Reading an antibody interface with nucleoid-associated protein B0D92_03420

How does an antibody hold a surface where opposite charges sit side by side among greasy side chains? That is the problem posed by this site on nucleoid-associated protein B0D92_03420, from Spirochaetota. Covering a nonpolar group is generally favorable, but covering a charge strips away its water, and something has to repay that cost.

The target sequence is: MIPEELMEKMQSLQSMMDNAQEKLKELRAEGRAGGDLVNVTINGAMETVSVKIDPIAVDPRDIQMLEELIAAAFTDAVTKMRTMLQGEFAQMAGGMGMPPLG

The starting antibody Fv, made of a VH and a VL domain, is: VH: EVQLVQSGAEVKKPGESLKISCKGSGYISRFLVIAWVRQMPGKGLEWMGMIYPYYGFPRYSPSFQGQVTISADKSITTAYLQWSSLKASDTAMYYCAREDKLSDPPLEYWGQGTLVTVSS VL: DIVMTQTPLSSPVTLGQPASISCRSSQSVKDILGDEGLSWLQQRPGQPPRLLIYKVSNRLSGVPDRFSGSGAGTDFTLKISRVEAEDVGVYYCMQEIKGSFTFGGGTKVEIK

This is the structural model for those sequences.
């Protein structure tokens, strides 16, 4: 039987993790490729929020270009999200009195 | 009437830089593509790459990737082909050609050509 | 990459006689709509290239009907039904698939 104090600490940890995940889903990063030909938006949980494709990027002769632009836009979005998450973790650590990581 | 007017002939030495131009008549719409084509003396045509001038988005032939820079200035309806360091093997005629994505014919309009001669 | 192979390299033709130029692609030139992105260019001596035919068989406005294109799959043909003096020059096939333009090696048409 798990002691009541251990159960309370496990429940508190779960609540903190749920709040952190909810905050992550509120973050947005927009990735772009080919100028404005493809734009994607992801959240902090790395879920896709939206994909916008300029119709000019859709060329029946060259679907590979569209595929490459989509991939590049997602890479750009992920890069921006990683930078944003590093800032969020540094702000969170500073609020708890912890030094930021390097 | 659509016209593509290229910059004049160039005589250069190896190692020199060069930027040649292709000016279109009218405006740069988001639907235009400008391609660059090389023709070495006595040889056939080679596609070098292209640009979507409105977006500033170039694409290169694998054979020319890293060897030239394709750019555009949409405010003056002009596309550019640029070398940072010319070689004697760059001696050729260079054509620009234009495609309108709203129309079926590819590369319907061609410039007059720019002769580039690179010799020591 | 798609390789375009033209034959013959030279086609000397008696004035008023037909000429036929063959182009073979190393792979399909179909787009996702099923259209074949195969074009024919003419380059007269000392002039820039001129587009004659696109999507295998469509003549541009102002191209004489003595020029015709045909073919399917990987084999394509340009025919000139009656060669005129103004038809002297080099003819290239060109493919436009997968974000590139590649050209055949060219066929010189000349009056013998």
């Amino acid at each position: 039987m798990i002691p009541e104090e251990l159960m309370e600490k496990m429940q508190s940890l779960q609540s903190m993790m749920d709040n952190a995940q909810e905050k992550l889903k509120e973050l947005r990063a927009e990735g772009r490729a080919g100028g404005d030909l493809v734009n994607v938006t992801i959240n902090g949980a790395m879920e896709t929020v939206s994909v916008k494709i300029d119709p000019i990027a859709v060329d029946p002769r060259d679907i590979q270009m569209l595929e490459e632009l989509i991939a590049a836009a997602f890479t750009d979005a992920v890069t921006k999200m990683r930078t944003m998450l590093q800032g969020e973790f540094a702000q969170m650590a500073g609020g708890m009195g912890m030094p930021p990581l390097g | 009437e659509v016209q593509l007017v290229q910059s004049g002939a160039e005589v250069k030495k190896p190692g020199e830089s060069l930027k040649i131009s292709c000016k279109g008549s009218g405006y740069i719409s988001r639907f235009l593509v400008i391609a660059w084509v090389r023709q070495m003396p006595g040889k056939g045509l080679e596609w070098m790459g292209m640009i979507y001038p409105y977006y500033g988005f170039p694409r290169y032939s694998p054979s020319f990737q890293g060897q030239v820079t394709i750019s555009a200035d949409k405010s003056i309806t002009t596309a550019y082909l640029q070398w940072s360091s010319l070689k004697a093997s760059d001696t050729a005629m260079y054509y620009c050609a234009r495609e309108d994505k709203l129309s079926d014919p590819p590369l319907e309009y061609w410039g007059q050509g720019t002769l580039v001669t690179v010799s020591s | 990459d798609i390789v375009m192979t033209q034959t013959p390299l030279s086609s000397p033709v008696t004035l008023g006689q037909p000429a036929s130029i063959s182009c073979r692609s190393s792979q399909s030139v179909k787009d996702i709509l099923g259209d074949e992105g195969l074009s024919w260019l003419q380059q007269r001596p000392g002039q820039p290239p001129r587009l004659l035919i696109y999507k295998v068989s469509n003549r541009l406005s102002g191209v004489p009907d003595r020029f015709s294109g045909s073919g399917a799959g990987t084999d394509f043909t340009l025919k000139i039904s009656r060669v005129e003096a103004e038809d002297v020059g080099v003819y290239y096939c060109m493919q436009e698939i997968k974000g590139s333009f590649t050209f055949g090696g060219g066929t010189k048409v000349e009056i013998k």

All structures and outcomes here are computed rather than measured, with each effect judged by comparing how predicted interfaces score. Numbering runs sequentially along each chain and follows no antibody scheme. Binder residues are marked VH or VL, and each variant is built on and compared with the best design so far, called the template.

What happens when VH R59L in CDR-H2 is combined with VL D31E in CDR-L1?

Result: The variant ranks far worse. In the template, VH R59 forms a salt bridge with target D62 and lies against target M65, while VL D31 rests on target P60 and R61. Leucine cannot pair with a charge, and glutamate pushes the acid farther out. The variant has no reliable predicted pose, and either mutation could be responsible.

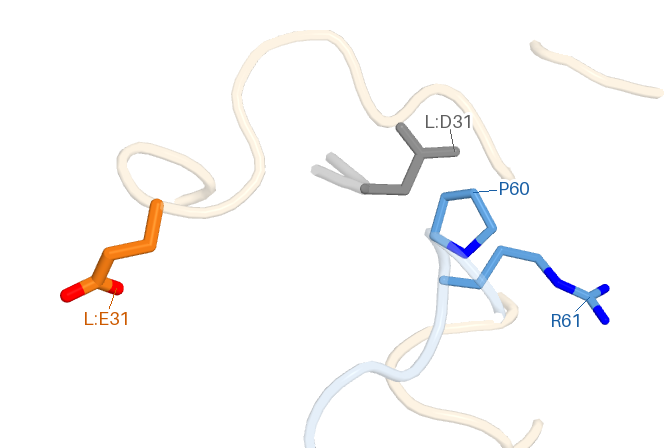
VL D31E is laid onto the template's pose near target P60 and R61, with the old side chain gray, the new one orange and target residues blue. These views use one predicted model apiece and draw its polar contacts as dashes; the text goes by what most predictions agree on, which may be fewer bonds.

How does VH R59M fare alone?

Result: It scores far below the template. Methionine is long and flexible enough that it might still reach target M65, but it offers target D62 no positive charge. The complex cannot be placed with confidence, though the missing salt bridge is the likely cause.

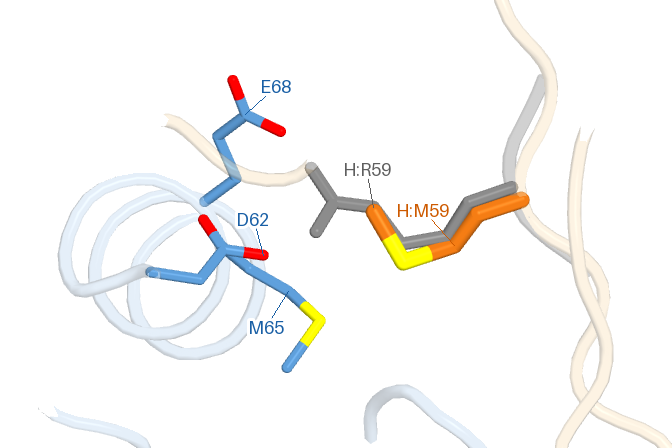
VH R59M is shown with target D62, M65 and E68.

What does VL D31Y/G99K, spanning CDR-L1 and CDR-L3, do?

Result: The modelled interface deteriorates sharply. VL G99 had made a hydrogen bond from its backbone to target D62. Lysine might seem a natural partner for that acid, but glycine fits spaces and backbone angles that other residues cannot. With no dependable pose, the larger ring at VL 31, beside target P60 and R61, is also suspect.

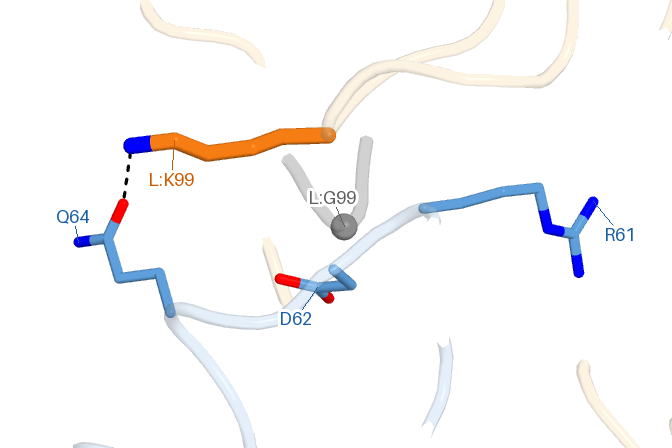
VL G99K is shown with target R61, D62 and Q64.

And VH Y52R in CDR-H2, together with VL G99E?

Result: This pair also ranks far worse, and its geometry is uncertain. VH Y52 had leaned on target M65, a nonpolar partner that probably suits a ring better than a charge. VL E99 would bring an acid near target D62. Both are plausible penalties, and this variant cannot separate them.

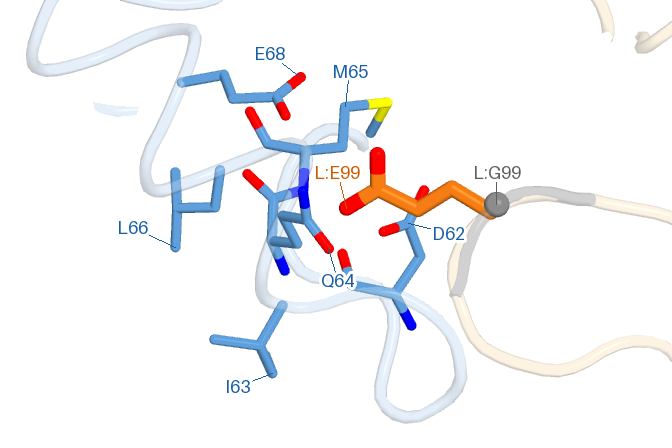
VL G99E is laid onto the template's pose among target D62, I63, Q64, M65, L66 and E68.

What is the effect of VL K98N in CDR-L3?

Result: It ranks about level with the template and is not carried forward. Lysine and asparagine make the same hydrogen bond from their backbone to that of target R61, which probably explains the tolerance. An unfavorable approach between VH E99 and target D59 disappears without evident benefit.

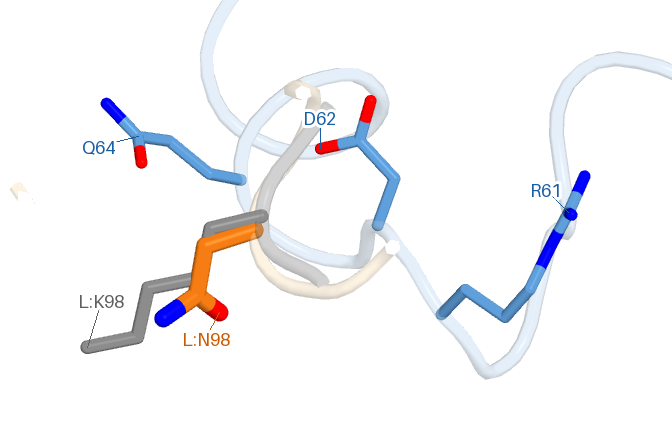
VL K98N is shown with target R61, D62 and Q64.

Where does VH Y55S in CDR-H2, paired with VL D31Y, rank?

Result: It falls below the template. VH Y55 had covered target L37 and I56 while hydrogen bonding to target D54. Serine keeps a hydroxyl but lacks the ring and its reach. That may explain the decline, although the pose is unresolved and VL D31Y may contribute.

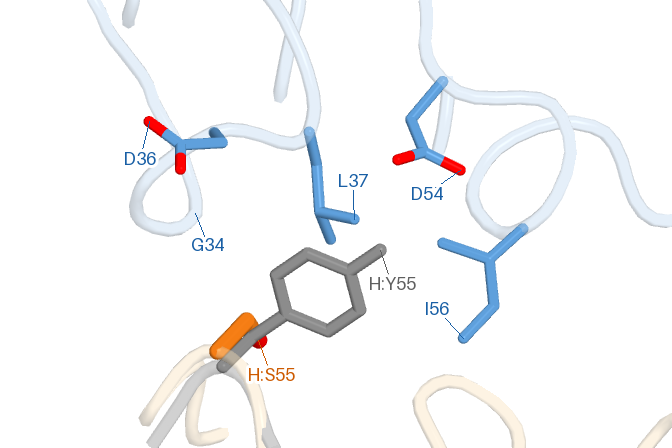
VH Y55S is shown with target G34, D36, L37, D54 and I56.

What follows from VH R59Y with VL G99N?

Result: The pair is expected to hurt badly. Both original residues engage target D62, one through charge and the other through its backbone. No trustworthy pose emerges, but the outcome fits the earlier losses seen when either position changes.

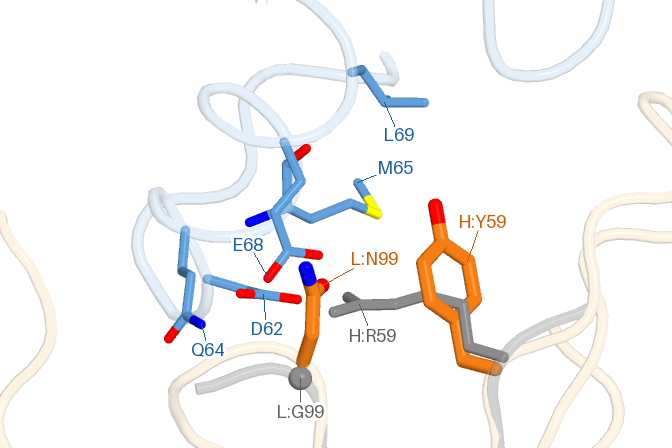
VH R59Y and VL G99N are laid onto the template's pose near target D62, Q64, M65, E68 and L69.

How about VH R30K/F57D, in CDR-H1 and CDR-H2?

Result: The variant scores far below the template. VH R30 had formed a salt bridge with target D54, which lysine could in principle retain. VH F57 had nestled against target G34, L37 and L69, a poor setting for aspartate. Chemistry points to the lost ring, but the mutations are not separated and the new arrangement is uncertain.

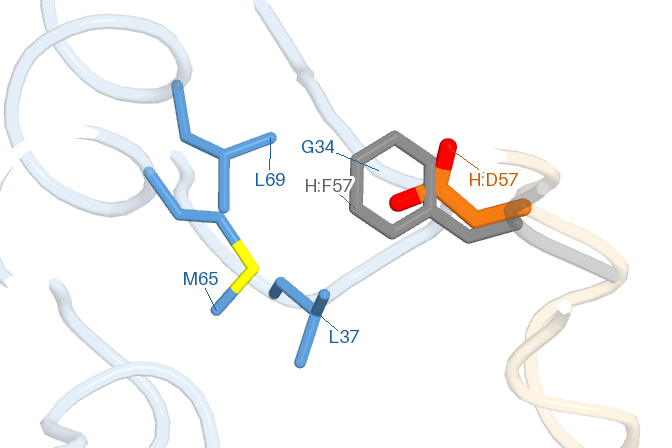
VH F57D is laid onto the template's pose beside target G34, L37, M65 and L69.

What does VH K101H do in CDR-H3?

Result: It ranks worse. VH K101 pairs with target D59 but also sits near the like charge of target R61. Histidine, shorter and mostly neutral, should weaken both attraction and repulsion. Its placement is unclear, yet the result suggests that the salt bridge is worth the repulsion that comes with it.

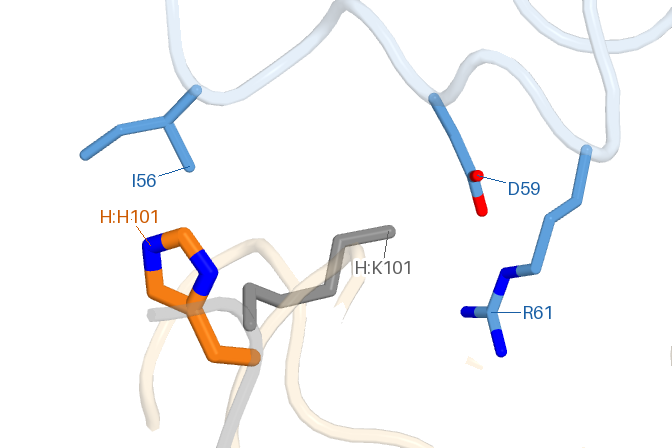
VH K101H is shown with target I56, D59 and R61.

How does the interface respond to VL L33F in CDR-L1?

Result: The modelled interface deteriorates. VL L33 had rested against target P60. Aromatic rings often stack well on proline, so the difficulty may be one of size or shape, though there is no firm pose to confirm this.

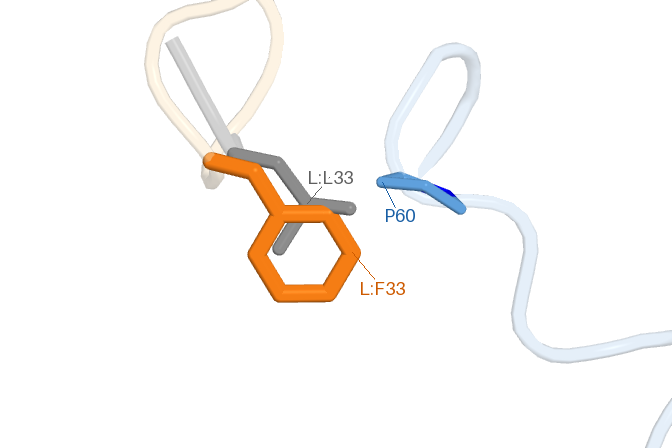
VL L33F is shown with target P60.

What comes of VL G37W/E96G, in CDR-L1 and CDR-L3?

Result: The variant ranks better and becomes the template. VL G37 had no consistent target contact, whereas tryptophan lies against target R61. VL E96 gives up its packing and salt bridge with that arginine, and the glycine replacing it makes a backbone hydrogen bond there. An aromatic face suits arginine's flat, charged tip, and removing glutamate may make room for the ring. The gain belongs to the pair, since neither mutation is tested alone.

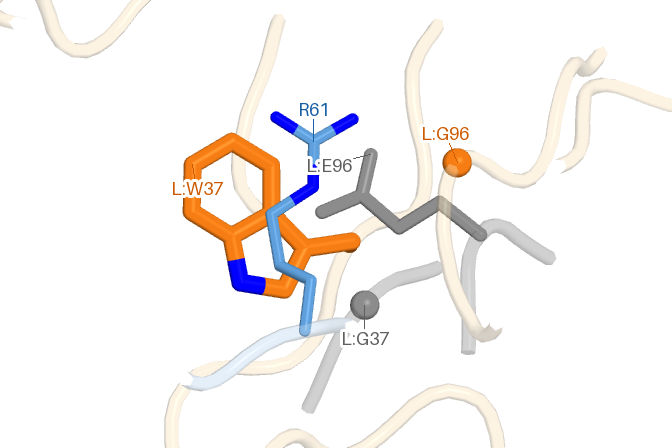
VL G37W/E96G is shown with target R61.

What happens with VH F31G in CDR-H1?

Result: It scores far above the template and is carried forward alongside VL G37W/E96G. VH F31 had pressed on target I56, which glycine only grazes. VH L102 now settles against target I56 as VH K101 loses contact with it, and VH F57 gains contact with target M65. The bulky ring may have been keeping neighboring loops from seating well, so a residue that touches the target is not necessarily helping.

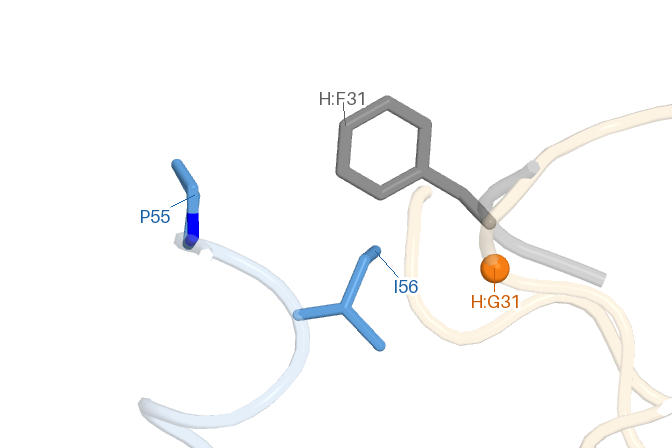
VH F31G is shown with target P55 and I56.

How does VH K101Y combine with VL W37Y?

Result: The combination ranks far worse. VH Y101 contacts target I56 and D59 and hydrogen bonds to the backbone of target V58 and D59, but the salt bridge is gone. VL Y37 still meets target R61, while VL G96 loses its hydrogen bond to that residue. The new contacts apparently do not repay these losses, in keeping with the result for VH K101H.

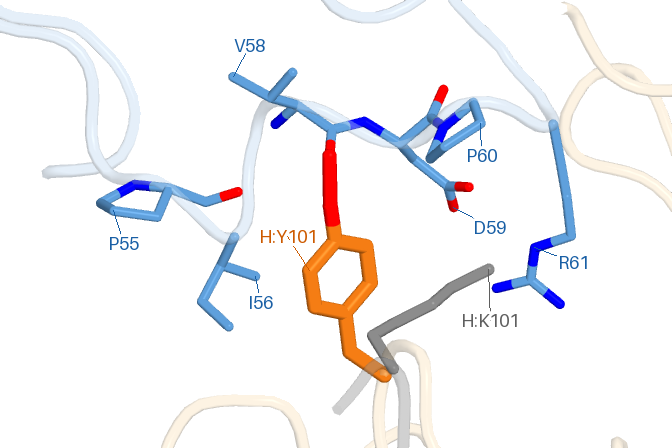
VH K101Y is shown with target P55, I56, V58, D59, P60 and R61.

What about VL I32P/K98Y, in CDR-L1 and CDR-L3?

Result: These mutations are expected to hurt. VL I32 had touched target P60 and I63 and shared a backbone hydrogen bond with the former. Proline, which has no backbone NH, keeps only the packing on target P60. VL Y98 preserves its position's backbone bond to target R61, making proline the likelier cause. Nearby, VL D31 loses its packing and VL G96 its hydrogen bond with target R61, and the VL G99 bond shifts from target D62 to the backbone of target R61.

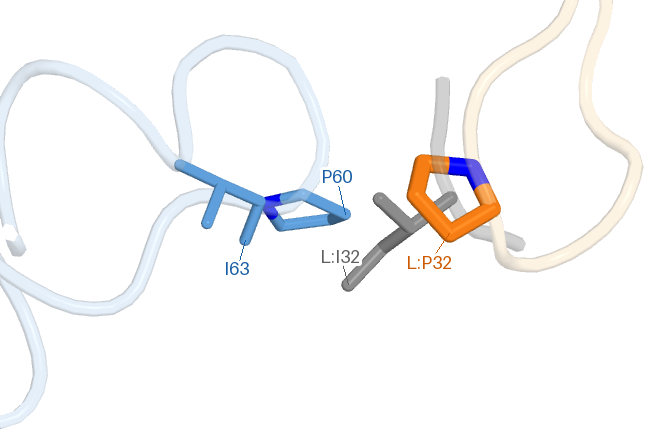
VL I32P is shown with target P60 and I63.

Where does VH E99S in CDR-H3, with VL L60F in CDR-L2, land?

Result: It scores below the template. Serine cannot maintain the salt bridge from VH 99 to target R61, and the VL G96 hydrogen bond to that arginine also disappears. VL 60 makes no lasting target contact with either side chain, so the lost acid is the more plausible explanation.

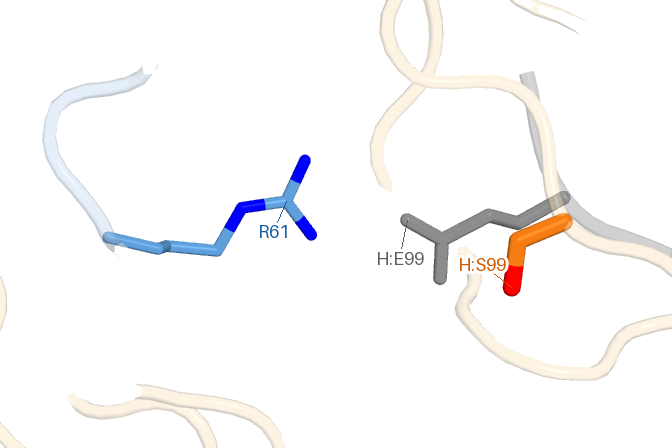
VH E99S is shown with target R61.

What is the effect of VH P106Y in CDR-H3 with VL W37E?

Result: The variant ranks worse. VH 106 only brushes target R61 before and after, and VL E37 still lies against it. VH R59 gains a salt bridge with target E68, and VH P105 gains a backbone hydrogen bond to target R61 as VL G96 loses its own. These contacts do not clearly explain the decline, although glutamate may cover the arginine less well than tryptophan does.

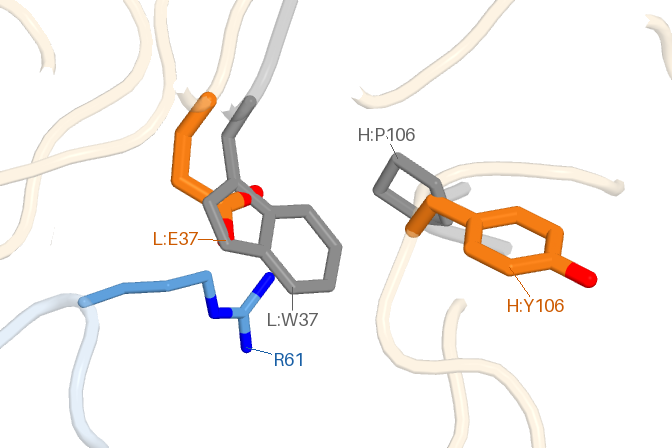
VL W37E and VH P106Y are shown with target R61.

The best design of the series carries VH F31G and VL G37W/E96G. It ranks far better than the start, and its interface is predicted with moderate confidence. Its sequence is: VH: EVQLVQSGAEVKKPGESLKISCKGSGYISRGLVIAWVRQMPGKGLEWMGMIYPYYGFPRYSPSFQGQVTISADKSITTAYLQWSSLKASDTAMYYCAREDKLSDPPLEYWGQGTLVTVSS VL: DIVMTQTPLSSPVTLGQPASISCRSSQSVKDILGDEWLSWLQQRPGQPPRLLIYKVSNRLSGVPDRFSGSGAGTDFTLKISRVEAEDVGVYYCMQGIKGSFTFGGGTKVEIK

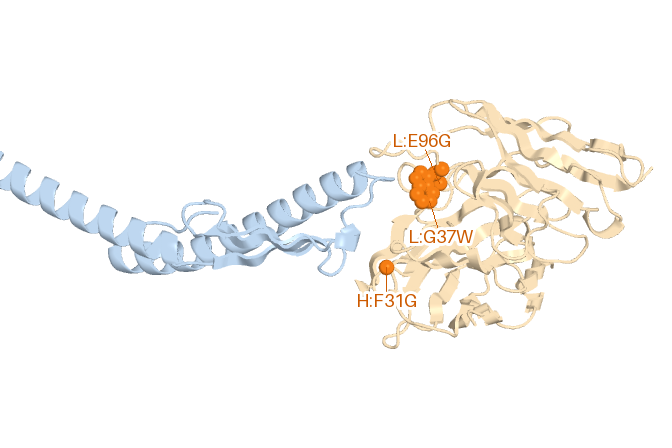
The final complex is shown with the target pale blue, the binder pale orange and the side chains that differ from the start as orange spheres.

What, then, does this target want from a binder? Along its charged loop, the predictions favor matched partners: arginine at VH 59 for target D62, lysine at VH 101 for target D59, and probably glutamate at VH 99 for target R61. They also favor tryptophan at VL 37 together with glycine at VL 96 around that arginine. Aliphatic side chains at VL 32 and 33 suit target P60, while backbone hydrogen bonds from VL 32, 98 and 99 help hold the loop.

Over target L37, I56, M65 and L69, the predictions favor keeping the rings of VH Y52, Y55 and F57, with glycine at VH 31 and VH L102 against target I56. At the edge, VH R30 pairs with target D54. Single mutations argue against phenylalanine at VH 31 or VL 33 and against removing the positive charge at VH 59 or 101. Paired mutations warn, less directly, against small or charged replacements for the CDR-H2 rings, proline at VL 32, and replacing VL D31 or G99.